# Mutating a helical minibinder against a VapC toxin

## The starting design

The target is a VapC family toxin from a type II toxin-antitoxin system of Thermoanaerobacterales, and the sequence used may represent just one domain. The binder is an 80-residue minibinder. All structures and outcomes here come from computational models, so experiments could tell a different story.

Target sequence: MLYKNYLLDTTAIIEVLRGNKSIKKLIERWLDEGNNIYYSTLSVYEVYSGMREGEEKGVKAFFEGFSCYNLTPPIAEQAGKWTIYYRKKGITISGFDALIGATAYLNKCMLVTANVKLFPMLEETQIYKH

Starting binder sequence: MTEEEQRREELKQIARNLLARVKKLKESGKGSGVSKFLINALYQQAKYLVKALEEGDDSEEVVRQLRRVTRLFFRLAEEE

The two are predicted to dock like this:
């Protein structure tokens, strides 16, 4: 009974909303294998703030169709600590990327992203490049 | 026959009925874009749950997912 929890980053969600067949088939395969699909509250904000006119019904349907991990104080704390840690190493991580990464880390999810380099805080085994 | 075995058989029947209903919804051709994607996703999840239960997996996670998928089916069916 091994299953994985996949956390879709904002870019993966947008690709689904705009009809990318490759990411849709990947999600369907993961679900057929018994895995779970999640999104973050942060992606809800990003998608709604960046959606185009006419996309709202699809956006609402998407978020109703999958499960959400909420932003919590422990997630925010972890993201803040990583931001300081990487800054001392000369690496700037956006606040949203740090928060998404912390969400994946603390919930033991595989983060699904097109941009692996944005998440130096995660091990390669916690990231799926789509 | 034990209560546990009877419960497992009931869970299998629930999952089989759910799969049949989801398949019918998928075959109706309703929905486009995101809605159609969600119906396809639901179908994959229902197929997995039937397979898992028929293989003897009635763990808390499988039961939780069966409940979640059932709720999502009714939400999607009512939009049609």

The binder meets the target mainly through its second and third helices. On helix 2, Val34, Phe37 and Leu38 lie against a largely nonpolar patch that includes the target's Val16, Ile27, Ala61, Phe62 and Phe66. Farther along, Gln44, Gln45 and Tyr48 cover the target's surface from Glu28 to Gly34, and Lys47 forms a salt bridge with its Asp32.

On helix 3, the binder's Glu61 and Gln65 hydrogen-bond to the target's Asn36, while Leu72 and Arg75 rest against the target's Gly65 and Glu64, respectively. Each variant is built on the running best and compared with it, beginning with this design.

## S35Y

S35Y is predicted to be advantageous. Ser35, on binder helix 2, has no stable contact with the target, whereas the longer tyrosine reaches the target's Ala61. An aromatic ring can cover an exposed methyl group, so the gain may come from extending the nonpolar interface.

Elsewhere, the binder's Arg75 gains a salt bridge with the target's Glu64, and its Leu38 loses touch with the target's Gly65. This variant becomes the running best.

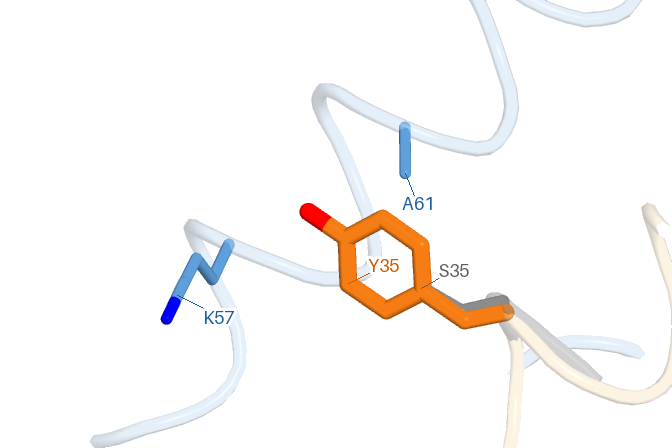
S35Y near the target's Lys57 and Ala61, with the old side chain in gray, the new one in orange and target residues in blue. Each close-up shows one of several predicted models, with close polar atoms joined by dashes; the text goes by what most predictions agree on, which may be fewer bonds.

## G33F + L72Q

With G33F + L72Q, the design ranks far lower and has no reliably modelled placement on the target. Gly33 sits in a binder loop and only grazes the target's Lys24, while Leu72 on helix 3 contacts the target's Gly65.

Phenylalanine adds bulk and restricts a backbone that glycine leaves flexible, and glutamine makes a nonpolar contact polar. Either could matter, and this variant alone cannot separate them. Neither mutation is kept.

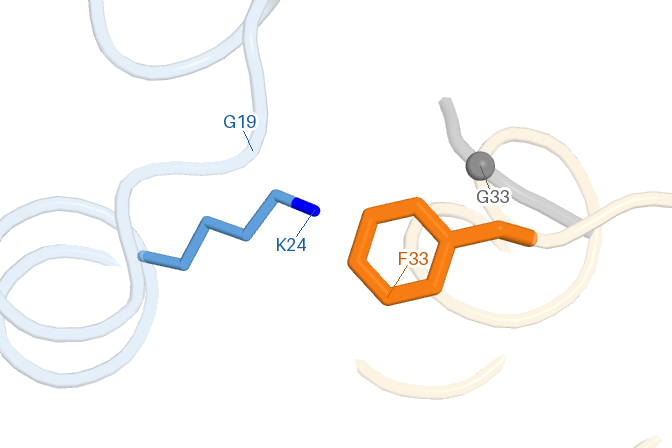
G33F beside the target's Gly19 and Lys24, with the variant overlaid on the earlier design's pose.

## L38Y

Predicted binding is sharply reduced by L38Y. In the running best, Leu38 on helix 2 fits against the target's Ala61 and Phe66; with tyrosine, the binding arrangement becomes uncertain. A rigid ring tipped with a hydroxyl is probably too large or too polar for this space. Leucine stays.

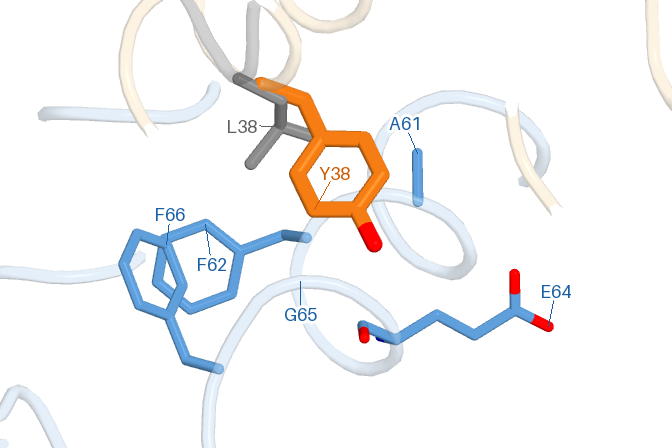
L38Y among the target's Ala61, Phe62, Glu64, Gly65 and Phe66.

## L38I

L38I is predicted to be tolerated, ranking about level with the running best. Isoleucine keeps the contact with the target's Phe66 and trades Ala61 for Phe62 and Gly65. The binder's Phe37 also picks up the target's Glu28, and its Ala41 reaches Phe66.

Isoleucine matches leucine in size and hydrophobicity, which likely explains why it fits. Extra contacts do not necessarily make a better design, however, and the mutation is not carried forward.

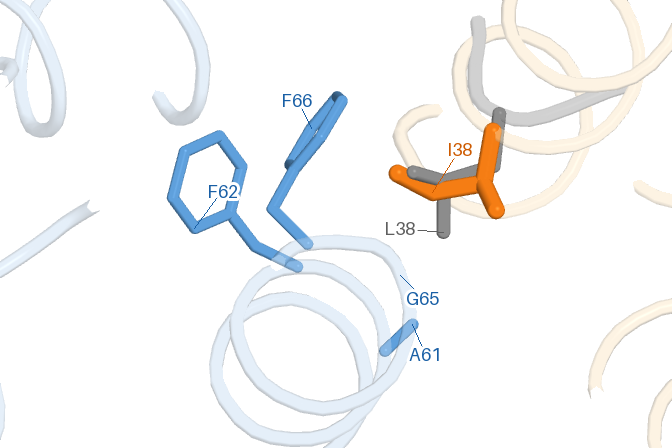
L38I with the target's Ala61, Phe62, Gly65 and Phe66.

## L72Q

On its own, L72Q leaves predicted binding essentially unchanged. Glutamine lies against the target's Gly65 just as leucine does, and the binder's Leu38 adds a contact with the target's Phe62. Position 72 apparently does not require a strongly hydrophobic side chain.

This result also points to G33F as the likely cause of the drop with G33F + L72Q. The running best retains Leu72.

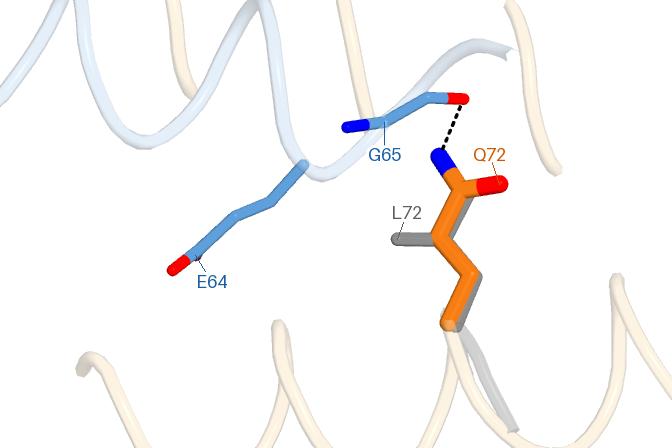
L72Q next to the target's Glu64 and Gly65.

## F37E

F37E is predicted to be severely damaging, and the model can no longer place the binder with confidence. Phe37, on helix 2, normally nestles among the target's Val16, Lys24, Ile27 and Phe66. Glutamate removes the ring and brings a charge into mostly nonpolar surroundings, a cost that the nearby lysine seems unable to offset. The mutation is discarded.

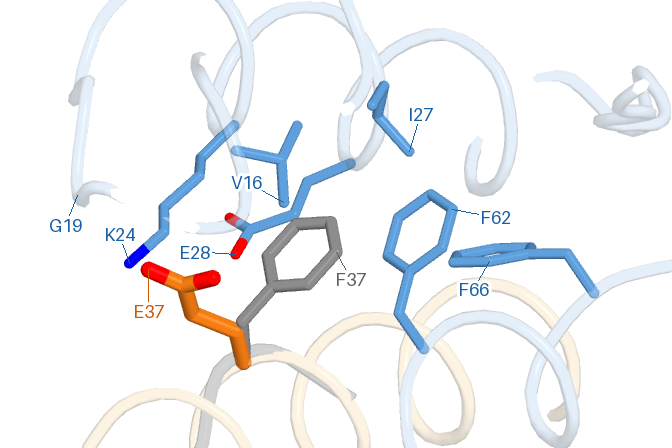
F37E overlaid on the earlier design's pose, near the target's Val16, Lys24, Ile27 and Phe66.

## Q65G

The Q65G variant ranks lower. The binder's Gln65 hydrogen-bonds to the target's Asn36, and glycine, lacking a side chain, makes no lasting contact. The binder's Arg75 also exchanges its salt bridge with the target's Glu64 for a hydrogen bond to that residue's backbone.

Losing the bond to Asn36 is a plausible cause, though glycine may also loosen helix 3. Gln65 is retained.

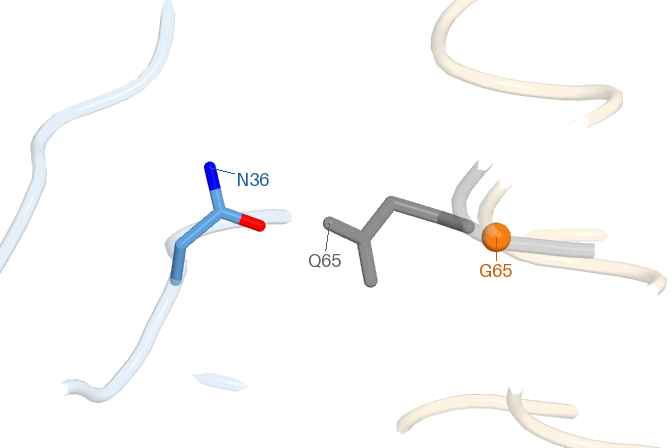
Q65G opposite the target's Asn36.

## F37M

F37M greatly reduces predicted binding, leaving no dependable model of the complex. Methionine is hydrophobic, so it might seem a reasonable occupant of the pocket around the target's Val16, Ile27 and Phe66. It is slimmer and more flexible than phenylalanine, though, and the result suggests that shape matters here as well as hydrophobicity. Phe37 stays.

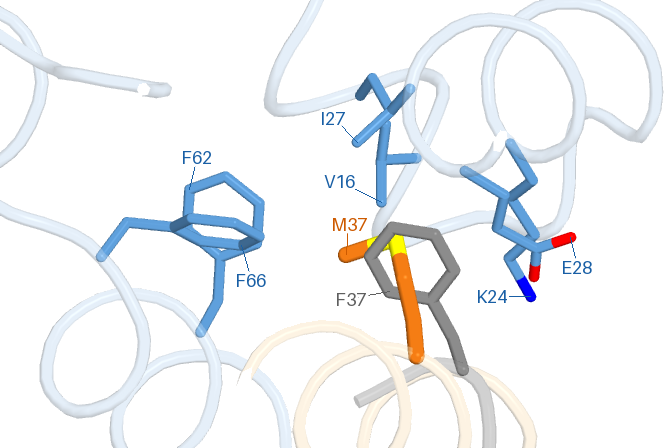
F37M in the site formed by the target's Val16, Lys24, Ile27, Phe62 and Phe66.

## L38G + R68Q

Together, L38G + R68Q rank much lower, and the binder's position becomes uncertain. Glycine removes the side chain that meets the target's Ala61 and Phe66. Glutamine removes the charge of Arg68, a helix 3 residue that only brushes the target's Gly65 and Ser67.

A cavity at position 38 is an appealing explanation, but neither mutation is tested alone, so the cause remains open. Both are dropped.

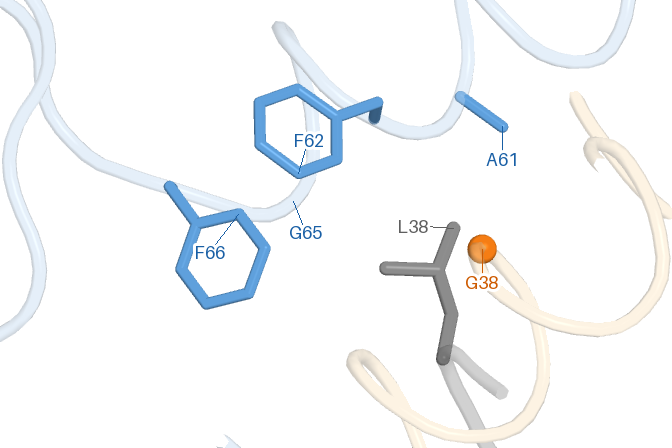
L38G facing the target's Ala61, Phe62, Gly65 and Phe66.

## F37N

The prediction for F37N is strongly damaging, with no trustworthy bound arrangement. Asparagine is short and polar. It probably cannot span the space between the target's Val16, Ile27 and Phe66 as the ring does, and those side chains offer its amide no hydrogen-bond partners. The running best is unchanged.

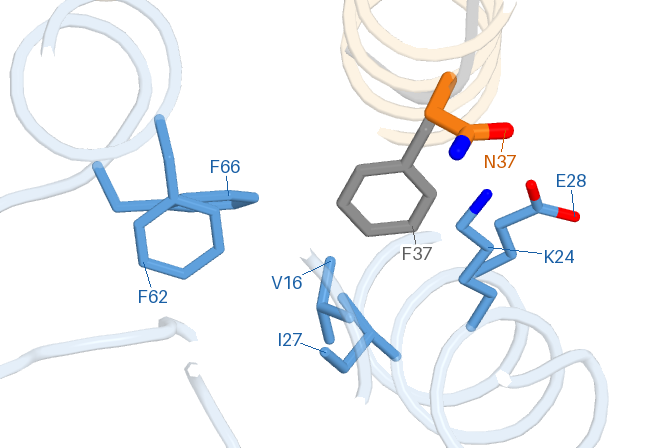
F37N near the target's Val16, Lys24, Ile27 and Phe66, with the variant superimposed on the earlier design's pose.

## F37Y

F37Y ranks far below the running best and yields no convincing complex. Tyrosine keeps the ring that contacts the target's Val16, Lys24, Ile27 and Phe66, adding only a hydroxyl. The pocket may lack either room for that group or a partner to bond with it. Aromatic character alone appears insufficient, and phenylalanine is kept.

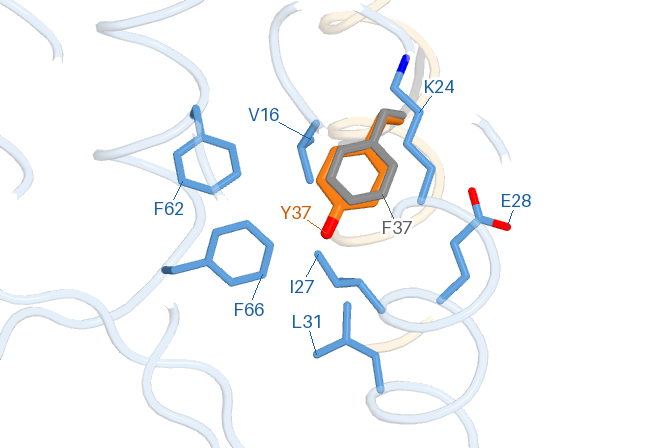
F37Y surrounded by the target's Val16, Lys24, Ile27, Leu31, Phe62 and Phe66.

## F37Q

Predicted binding falls steeply with F37Q, and the binder again lacks a well-defined position. Glutamine reaches farther than asparagine and lacks glutamate's charge, but still puts a polar tip where the ring meets the target's Val16, Ile27 and Phe66. Taken together, the substitutions here suggest a pocket closely matched to a flat, entirely nonpolar ring. Phe37 remains.

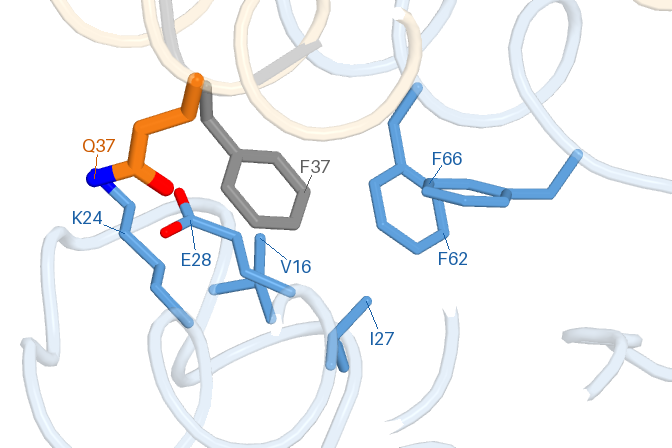
F37Q laid over the earlier design's pose, with the target's Val16, Lys24, Ile27 and Phe66.

## K51R

K51R improves predicted binding. Lys51, on helix 2, has no persistent target contact, but arginine forms both a salt bridge with the target's Asp32 and a hydrogen bond to its backbone. The charge is the same, so the gain probably reflects arginine's longer reach and its broad guanidinium group, which can donate hydrogen bonds in several directions.

The binder's Arg64 also gains a hydrogen bond to the target's Asn36, and its Gln65 gains one to the backbone of the target's Gly34. K51R joins S35Y in the running best.

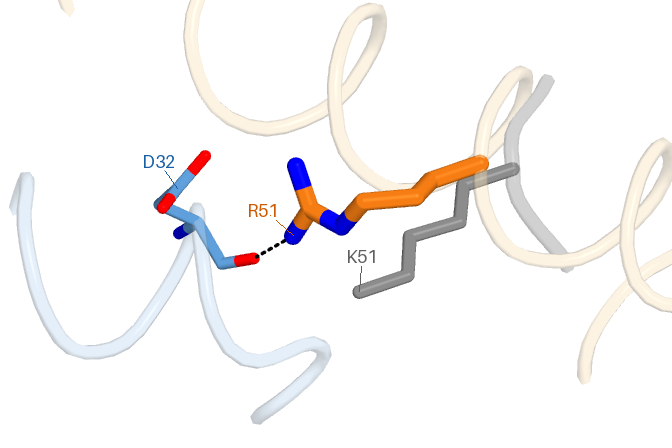
K51R alongside the target's Asp32.

## Y48A + R68N

The pair Y48A + R68N is predicted to be highly damaging. In the running best, Tyr48 on helix 2 spreads across the target's Met1, Asp32, Glu33 and Gly34, whereas alanine touches only Asp32. Arg68 by now hydrogen-bonds to the backbone of the target's Gly65, and the shorter asparagine holds no stable contact.

Both helices give up interactions, so the loss cannot be assigned to either mutation. Neither is carried forward.

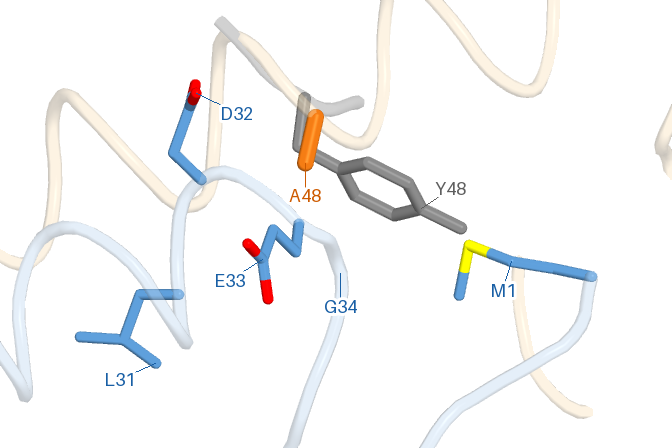
Y48A with the target's Met1, Leu31, Asp32, Glu33 and Gly34.

## Q44A + Y48F

Q44A + Y48F ranks higher. On helix 2, alanine at position 44 keeps glutamine's contacts with the target's Glu28, Leu31 and Asp32. Phenylalanine at position 48 still covers the target's Asp32, Glu33 and Gly34, and meets Tyr3 in place of Met1. The binder's loop residue Asp57 gains a hydrogen bond to that same Tyr3.

Both mutations remove polar groups while preserving packing, which may lower the cost of shedding water, and alanine also favors a helix. Their separate contributions are unknown. The pair enters the running best.

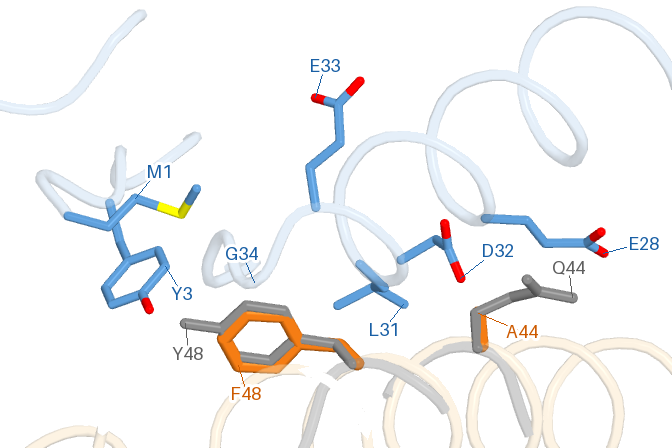
Q44A + Y48F against the target's Met1, Tyr3, Glu28, Leu31, Asp32, Glu33 and Gly34.

## E61H

Predicted binding is about the same with E61H. On helix 3, histidine preserves glutamate's contact with the target's Tyr3 but hydrogen-bonds to the backbone of the target's Gly34 instead of to Asn36. One polar interaction seems to stand in for the other, suggesting that a negative charge is not essential here. The running best keeps Glu61.

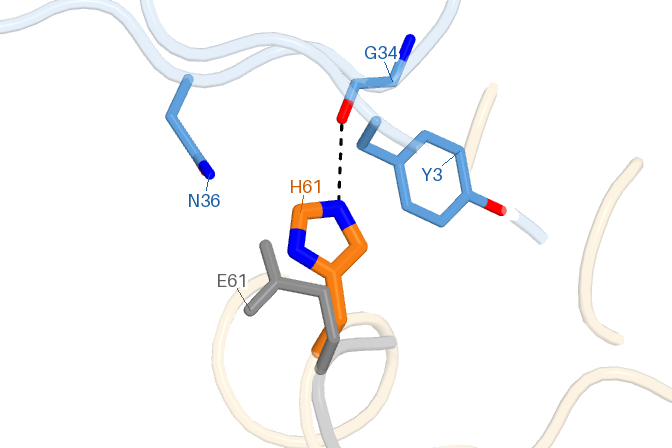
E61H near the target's Tyr3, Gly34 and Asn36.

## The final design

The best design overall carries S35Y + Q44A + Y48F + K51R. It ranks far higher than the start, and its interface is predicted with confidence.

Final binder sequence: MTEEEQRREELKQIARNLLARVKKLKESGKGSGVYKFLINALYAQAKFLVRALEEGDDSEEVVRQLRRVTRLFFRLAEEE

All four mutations lie on helix 2, yet contacts on helix 3 shift too: Arg68 now hydrogen-bonds to the target's Ser67 and the backbone of its Gly65, and rests against its Phe66. Tyr35 no longer shows a steady target contact, so the final interface does not explain its earlier benefit.

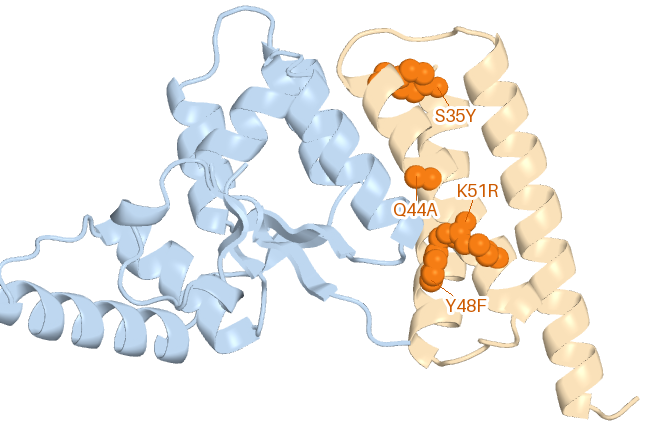
The whole final complex, with the target in pale blue, the binder in pale orange and side chains that differ from the start as orange spheres.

## What this target wants from a binder

Above all, the predictions favor phenylalanine at binder position 37, set among the target's Val16, Lys24, Ile27 and Phe66. Beside it, they favor a medium-sized aliphatic residue, leucine or isoleucine, at position 38. Val34 completes this nonpolar cluster, and tyrosine ranks above serine at position 35.

Around the target's Asp32, the favored arrangement combines Ala44 and Phe48 for packing with Lys47 and Arg51 for salt bridges. On helix 3, the models favor keeping Gln65 bonded to the target's Asn36, while position 61 accepts glutamate or histidine and position 72 accepts leucine or glutamine.

The predictions argue against every tested replacement of Phe37, tyrosine at 38, glycine at 65 and, probably, phenylalanine at loop position 33. They also disfavor shortening Arg68 together with either Leu38 or the aromatic residue at 48.